The target is a tetratricopeptide repeat protein from Chitinimonas.

Target sequence: MGPWPGAAAVGEPLSSDTIRLLTEIGFAAAGRGLMAEAETIFSGLALLRPEAAFPYIGLAITRLNAGQPDEAVRVLERDGLSRCPGNIEIRVFLGLALRLARRGSESDKILLAVLAEAADHDAARLARALLGSP

Starting nanobody (VHH) sequence: QVQLQESGGGLVQAGGSLRLSCAGSGRTSSILIMAWFRQAPGKEREFVSSITWRSGNTVYRDSVKGRFTIARDNAANAVYLQMNSLKPEDTAVYYCAALDYLDRDLYWGQGTQVTVSS

Modelled complex:
Amino acid sequence: MGPWPGAAAVGEPLSSDTIRLLTEIGFAAAGRGLMAEAETIFSGLALLRPEAAFPYIGLAITRLNAGQPDEAVRVLERDGLSRCPGNIEIRVFLGLALRLARRGSESDKILLAVLAEAADHDAARLARALLGSP
Amino acid sequence: QVQLQESGGGLVQAGGSLRLSCAGSGRTSSILIMAWFRQAPGKEREFVSSITWRSGNTVYRDSVKGRFTIARDNAANAVYLQMNSLKPEDTAVYYCAALDYLDRDLYWGQGTQVTVSS
Repeated sequence: MGPWPGAAAVGEPLSSDTIRLLTEIGFAAAGRGLMAEAETIFSGLALLRPEAAFPYIGLAITRLNAGQPDEAVRVLERDGLSRCPGNIEIRVFLGLALRLARRGSESDKILLAVLAEAADHDAARLARALLGSP
Repeated sequence: QVQLQESGGGLVQAGGSLRLSCAGSGRTSSILIMAWFRQAPGKEREFVSSITWRSGNTVYRDSVKGRFTIARDNAANAVYLQMNSLKPEDTAVYYCAALDYLDRDLYWGQGTQVTVSS
């Protein structure tokens, strides 16, 4: 049975432009404190792109903007690193969230590992800046 | 891009006070954290204080806790550092920094000199 007019094939992905727009809307919602809206968008993006880092980083930023750094740590550790093992950007944002949760020694451990593994990665700049803070 | 301009530095006697200001311009809508760092001659740049832009949560380096207060003015896109009970070891160039979560990068001002004499 083939698709009929107007029906999408099962599993057809959203376009790259649609993903980018949703990502921009998610971050705009997070910046405005619209936590439920941002969480809905990034949770949906995580389902659509489970191996991509940006949805988990988006969820974490939403929690950080809401003053919930422990929740940001949880999202990055449990969901982000589970789906994207070893991902450098997620580990750097985890380091940030840990510092904001006043868990500086845990943050140092993760950030020093990032610098040892990937000193030339774009995110390493942020890792270095964070290691200079409590 | 956000652009940052510090002001309020100067020369002050030990035990005195100064208030630093950092004005943000350009794109400020995606700032997560505003922070103060400092750098004494021959030393590495070090964290002083930060404030989470939306929530107002603050962090301080232990050596300044109780003496320095960070505050924000979201309407003015500005952050302030009230520095009391200044000591000679507080002498440094003070830098304002902003973490932009869309760019996922940290932006710096040009710095303002604080000199604390005995």

Every structure here is predicted and every effect rests on a model's rating of the interface, so neither is measured.

## Candidate 1: R54F

With R54F in CDR2 (numbered sequentially along the chain), predicted affinity falls sharply. In the starting design, R54 hydrogen bonds to the backbone of target R32 and lies against target R32 and N65. Phenylalanine cannot make that bond, and it replaces a flexible, charged chain with a rigid ring. The candidate has no reliable pose, so a poor fit for the ring is only an inference. The starting design remains the parent, the best design so far, on which the next swap is made.

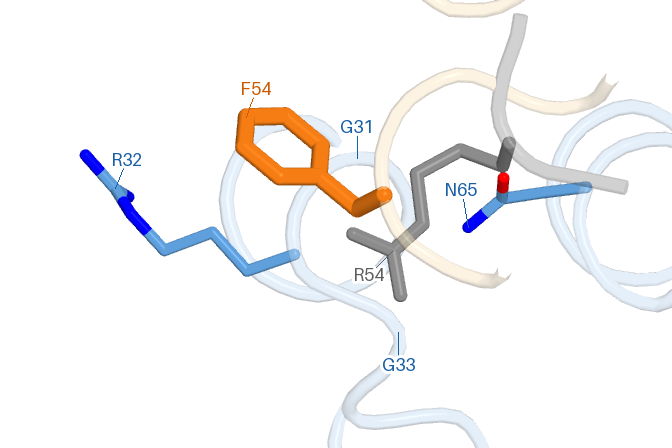
R54F, with the old side chain in gray, the new one in orange, and target G31, R32, G33 and N65 in blue. These views use one predicted model apiece and draw its polar contacts as dashes; the text goes by what most predictions agree on, which may be fewer bonds.

## Candidate 2: L32N

The CDR1 swap L32N brings a large fall in predicted affinity. Binder L32 rests against target L64, a nonpolar contact between leucines. Asparagine is similar in size, but its amide needs hydrogen bond partners that a leucine side chain cannot offer. This mismatch is a plausible cause, though the new complex is too uncertain to show it.

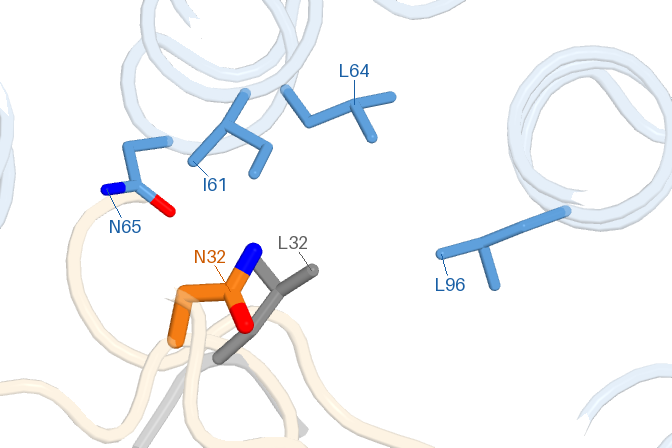
L32N beside target I61, L64, N65 and L96.

## Candidate 3: L32F/I33V

Predicted affinity falls steeply for L32F/I33V. In the parent, these CDR1 neighbors meet target L64 and L100, respectively. Both stay hydrophobic, but position 32 grows and position 33 shrinks, which suggests that shape matters here as well as greasiness. No dependable pose emerges, and the effects of the two swaps cannot be separated.

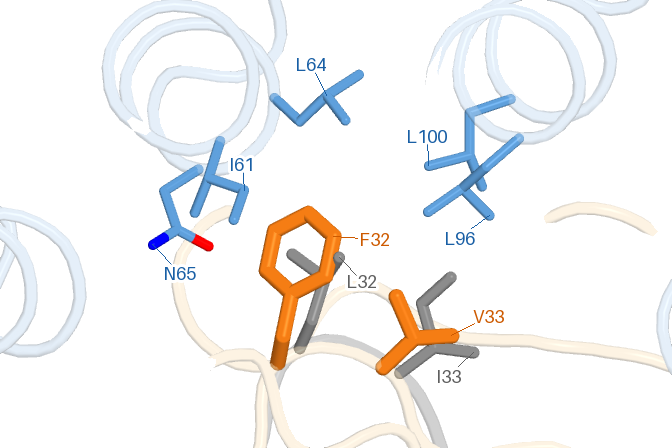
L32F/I33V with target I61, L64, N65, L96 and L100.

## Candidate 4: R54A/Y101F

When R54A is combined with Y101F in CDR3, predicted affinity falls. A54 still touches target N65 but gives up both the packing and the backbone hydrogen bond with target R32. F101 lacks the hydroxyl that bonded to the backbone of target F27 and G31, although its ring stays against target F27 and I61 and also rests on G31. Elsewhere, binder L32 picks up target I61, while binder I33 loses target L100. Either swap could account for the loss, and the pair is set aside.

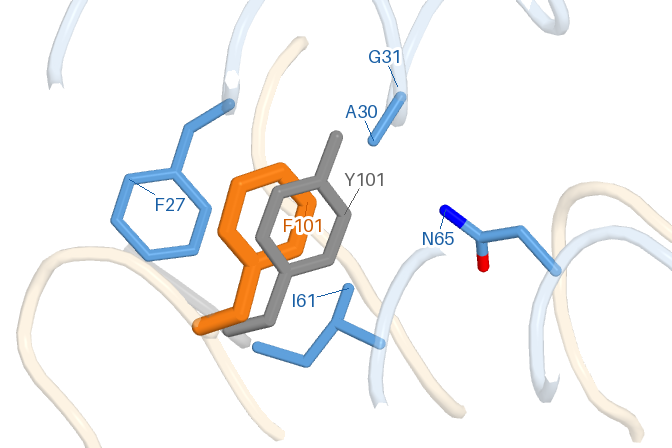
The Y101F swap among target F27, A30, G31, I61 and N65.

## Candidate 5: L99P

L99P makes predicted affinity fall far below the parent's. Binder L99, in CDR3, sits against target L96 and L126, both in helices. Proline has less reach, restricts the backbone and removes its amide hydrogen. It may therefore cost both the hydrophobic contact and the loop's shape, but the candidate cannot be placed well enough to tell.

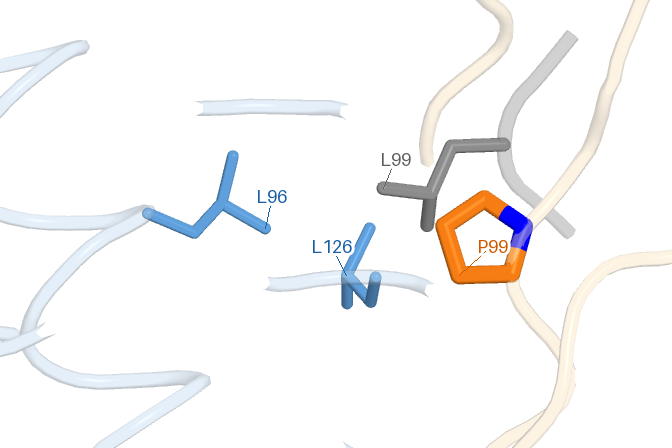
L99P next to target L96 and L126.

## Candidate 6: L32Q/R104K

A large fall in predicted affinity follows L32Q/R104K. Glutamine puts a polar group where binder L32 met target L64. In CDR3, the parent's R104 forms a salt bridge with target E89 and lies against target F93; lysine keeps the charge but lacks arginine's flat guanidinium group. The new contacts are unresolved. Because the swap at position 32 might be enough to cause the fall, this says little about lysine at 104.

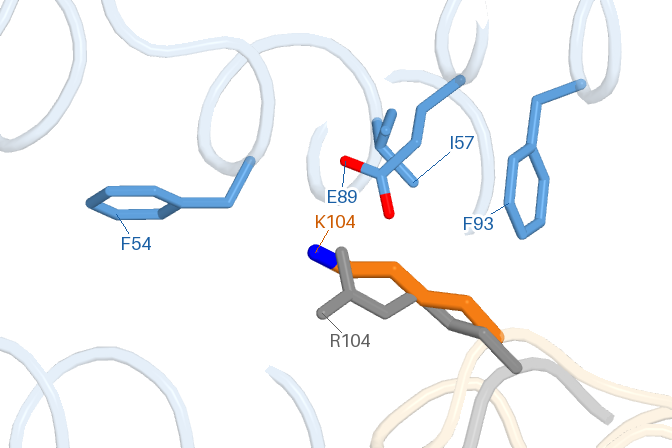
The R104K swap with target F54, I57, E89 and F93.

## Candidate 7: N57F/V59Y

For the CDR2 pair N57F/V59Y, predicted affinity falls. Both positions are marginal in the parent, where N57 only grazes target G67 and V59 just reaches target R102. Aromatic rings could in principle bury more surface at such an edge, but they need room and a surface to lie on. With no trustworthy pose, the contacts do not explain the result.

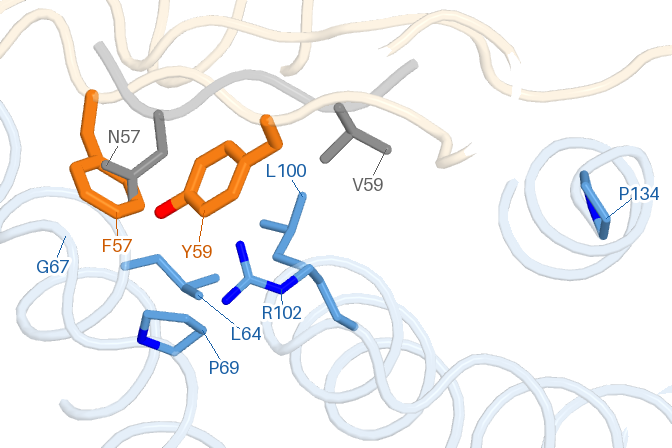
N57F/V59Y near target L64, G67, P69, L100, R102 and P134.

## Candidate 8: L32D

Predicted affinity falls heavily with L32D. The leucine that met target L64 becomes a short, negatively charged residue, and taking a carboxylate out of water to face a nonpolar surface is costly. The binding geometry is uncertain, but the result agrees with L32N in suggesting that this site suits polar side chains poorly.

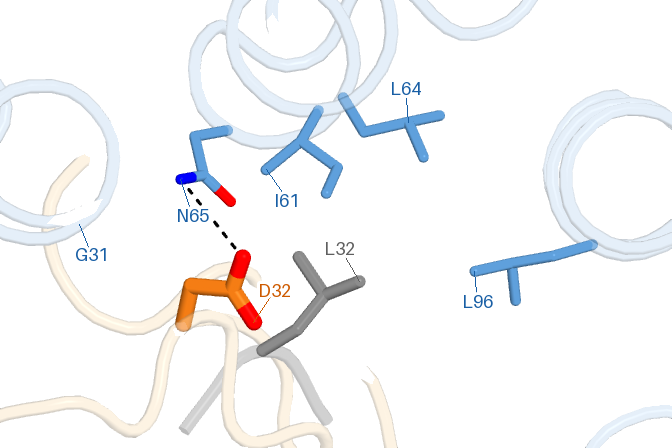
L32D alongside target G31, I61, L64, N65 and L96.

## Candidate 9: L32K/R54Y

Under L32K/R54Y, predicted affinity falls by a wide margin. Lysine brings a charge to the contact with target L64, and tyrosine puts a ring in place of the arginine that bonded to the backbone of target R32. Each resembles an earlier unfavorable single swap, so both may contribute. Neither is isolated here, and the modelled complex is too doubtful to interpret.

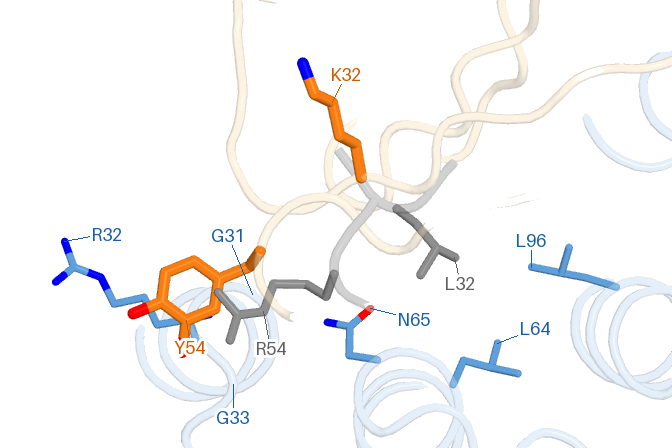
L32K/R54Y with target G31, R32, G33, L64, N65 and L96.

## Candidate 10: R104Y

R104Y causes predicted affinity to fall. Tyrosine preserves the packing against target E89 and F93, but it is neutral and the salt bridge to E89 disappears. A new contact between binder L106 and target A129 is not enough to compensate. Since the packing survives, the lost charge pair is the likeliest explanation, and R104 stays.

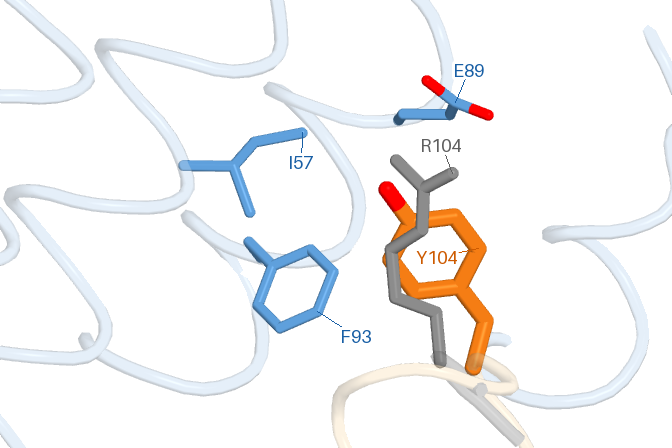
R104Y beside target I57, E89 and F93.

## Candidate 11: L32P

With L32P, the fall in predicted affinity is large. Proline is nonpolar, but its ring folds back onto the backbone, so it probably cannot reach target L64 as leucine does. It may also bend CDR1. No credible pose is available to check either idea, and the parent is still the starting design.

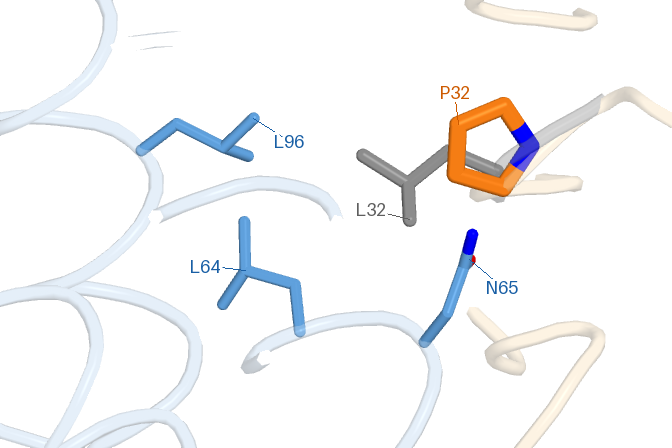
L32P laid onto the parent's pose, with target L64, N65 and L96.

## Candidate 12: R54L/Y101F

Predicted affinity rises with R54L/Y101F. L54 gives up arginine's contacts with target R32 and settles against target G31 and N65. F101 again loses the hydroxyl's hydrogen bonds and lies on target F27, G31 and I61. Binder N57 also gains a hydrogen bond to the backbone of target G67.

Candidate 4 differs from this one only at position 54, so leucine is favored over alanine when F101 is present. Leucine plausibly fills space near target G31 that alanine cannot reach, without the bulk of an aromatic ring. Y101F is never tested alone, so its own effect is unknown. Both swaps pass into the new parent.

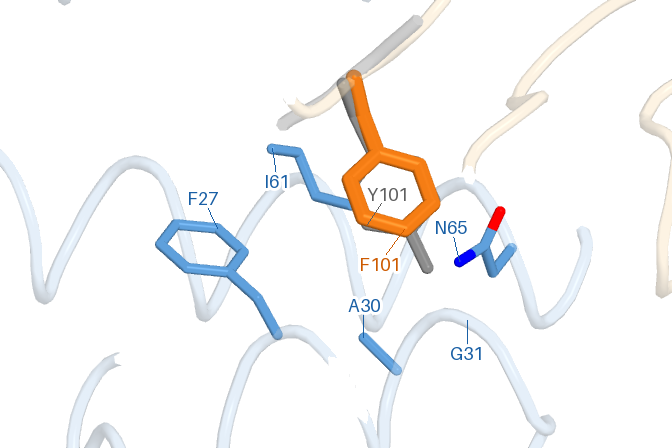
The Y101F swap with target F27, A30, G31, I61 and N65.

## Candidate 13: L32V

On the new parent, L32V makes predicted affinity fall sharply. Binder L32 touches target L64 and N65, whereas the shorter, beta-branched valine keeps only N65, and the nanobody shifts. Binder I33 moves from target L100 to L64. In the framework, F47 leaves target S133 and P134, while F37 meets target L130 and R45 meets target G132. That such a conservative swap rearranges distant contacts suggests that leucine's reach helps set the whole pose. L32 is kept.

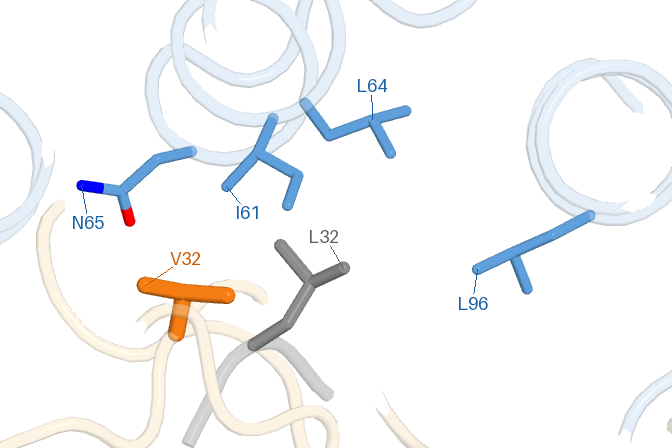
L32V near target I61, L64, N65 and L96.

## Candidate 14: S55N

The CDR2 swap S55N gives a rise in predicted affinity. Serine only brushes the target stretch from L64 to G67, where a helix ends. The longer asparagine hydrogen bonds to the backbone of target L64 and N65 and rests against G67. Helix ends often expose carbonyl groups, which would suit an amide donor.

These gains apparently outweigh the loss of binder N57's bond to target G67, binder L32's contact with target N65 and binder V59's contact with target R102. S55N joins the parent.

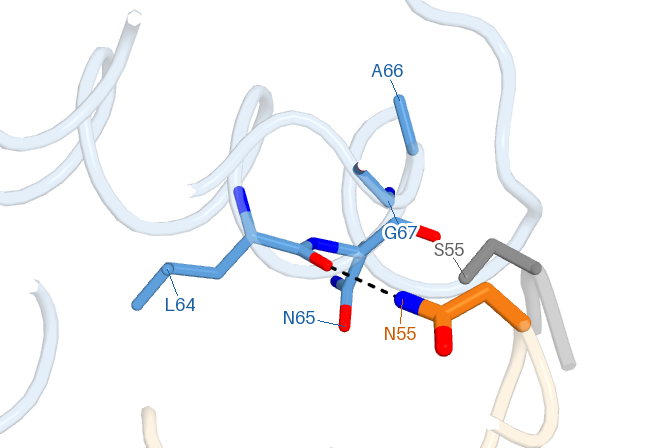
S55N beside target L64, N65, A66 and G67.

## Candidate 15: L106F

With L106F in CDR3, predicted affinity rises sharply. Leucine contacts only target L126, while phenylalanine extends across L126, A129 and L130, which share one face of a helix. The broader ring probably covers this nonpolar patch more fully, with the small A129 leaving it room. Binder V59 also gains contact with target L100, and binder L99 with target L96, so better seating elsewhere may contribute. The swap is kept.

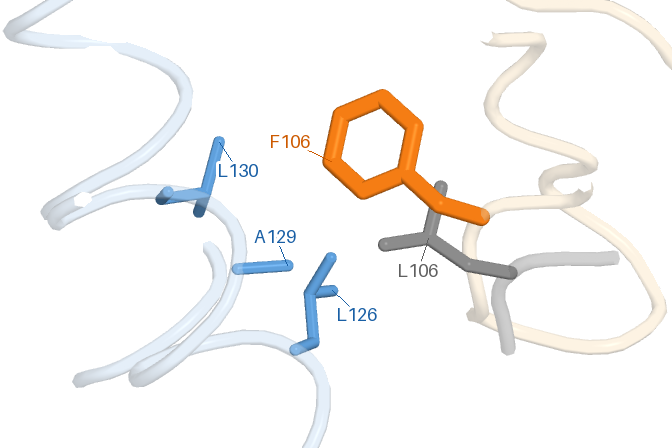
L106F with target L126, A129 and L130.

## The resulting design

The best design is candidate 15, carrying R54L/S55N/Y101F/L106F. Its predicted affinity is far above that of the starting design, and its interface is modelled with confidence.

Final sequence: QVQLQESGGGLVQAGGSLRLSCAGSGRTSSILIMAWFRQAPGKEREFVSSITWLNGNTVYRDSVKGRFTIARDNAANAVYLQMNSLKPEDTAVYYCAALDFLDRDFYWGQGTQVTVSS

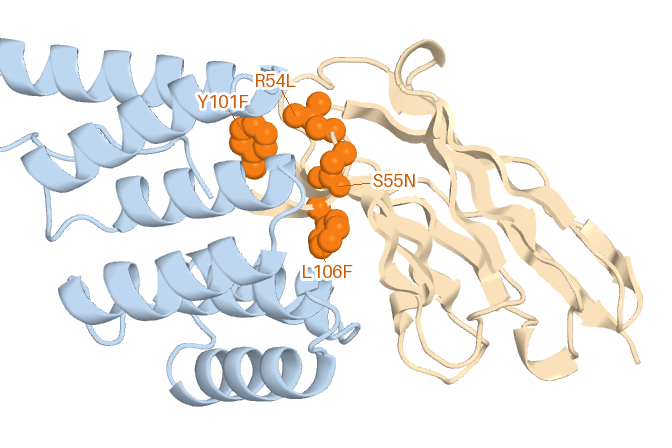
The whole final complex, with the target in pale blue, the binder in pale orange and the side chains that differ from the start as orange spheres.

## What this target wants from a binder

The predictions favor closely fitted hydrophobic side chains on the target's helices. Binder position 32 prefers leucine against target L64 over every replacement tried. Position 106 prefers phenylalanine to leucine across target L126, A129 and L130. Leucine at 54, paired with phenylalanine at 101, suits the surface formed by target F27, G31, I61 and N65. Binder L99 covers target L96 and L126, while binder I33 and V59 meet target L100.

The favored polar residues have definite partners. Asparagine at 55 bonds to the backbone of target L64 and N65. Arginine at 104 pairs with target E89 and, in the final model, also engages the target's N-terminus from M1 to W4. Binder D105's salt bridge to target R125, binder T58's backbone bond to target R102 and binder L102's contact with target F27 appear in both the first and final models, but their importance is untested.

The predictions argue against polar, charged or shorter residues at 32, proline at 32 or 99, phenylalanine at 54, and trading the charge at 104 for a ring. Alanine at 54 trails leucine, and aromatics at 57 and 59 are disfavored as a pair, though neither is tested alone.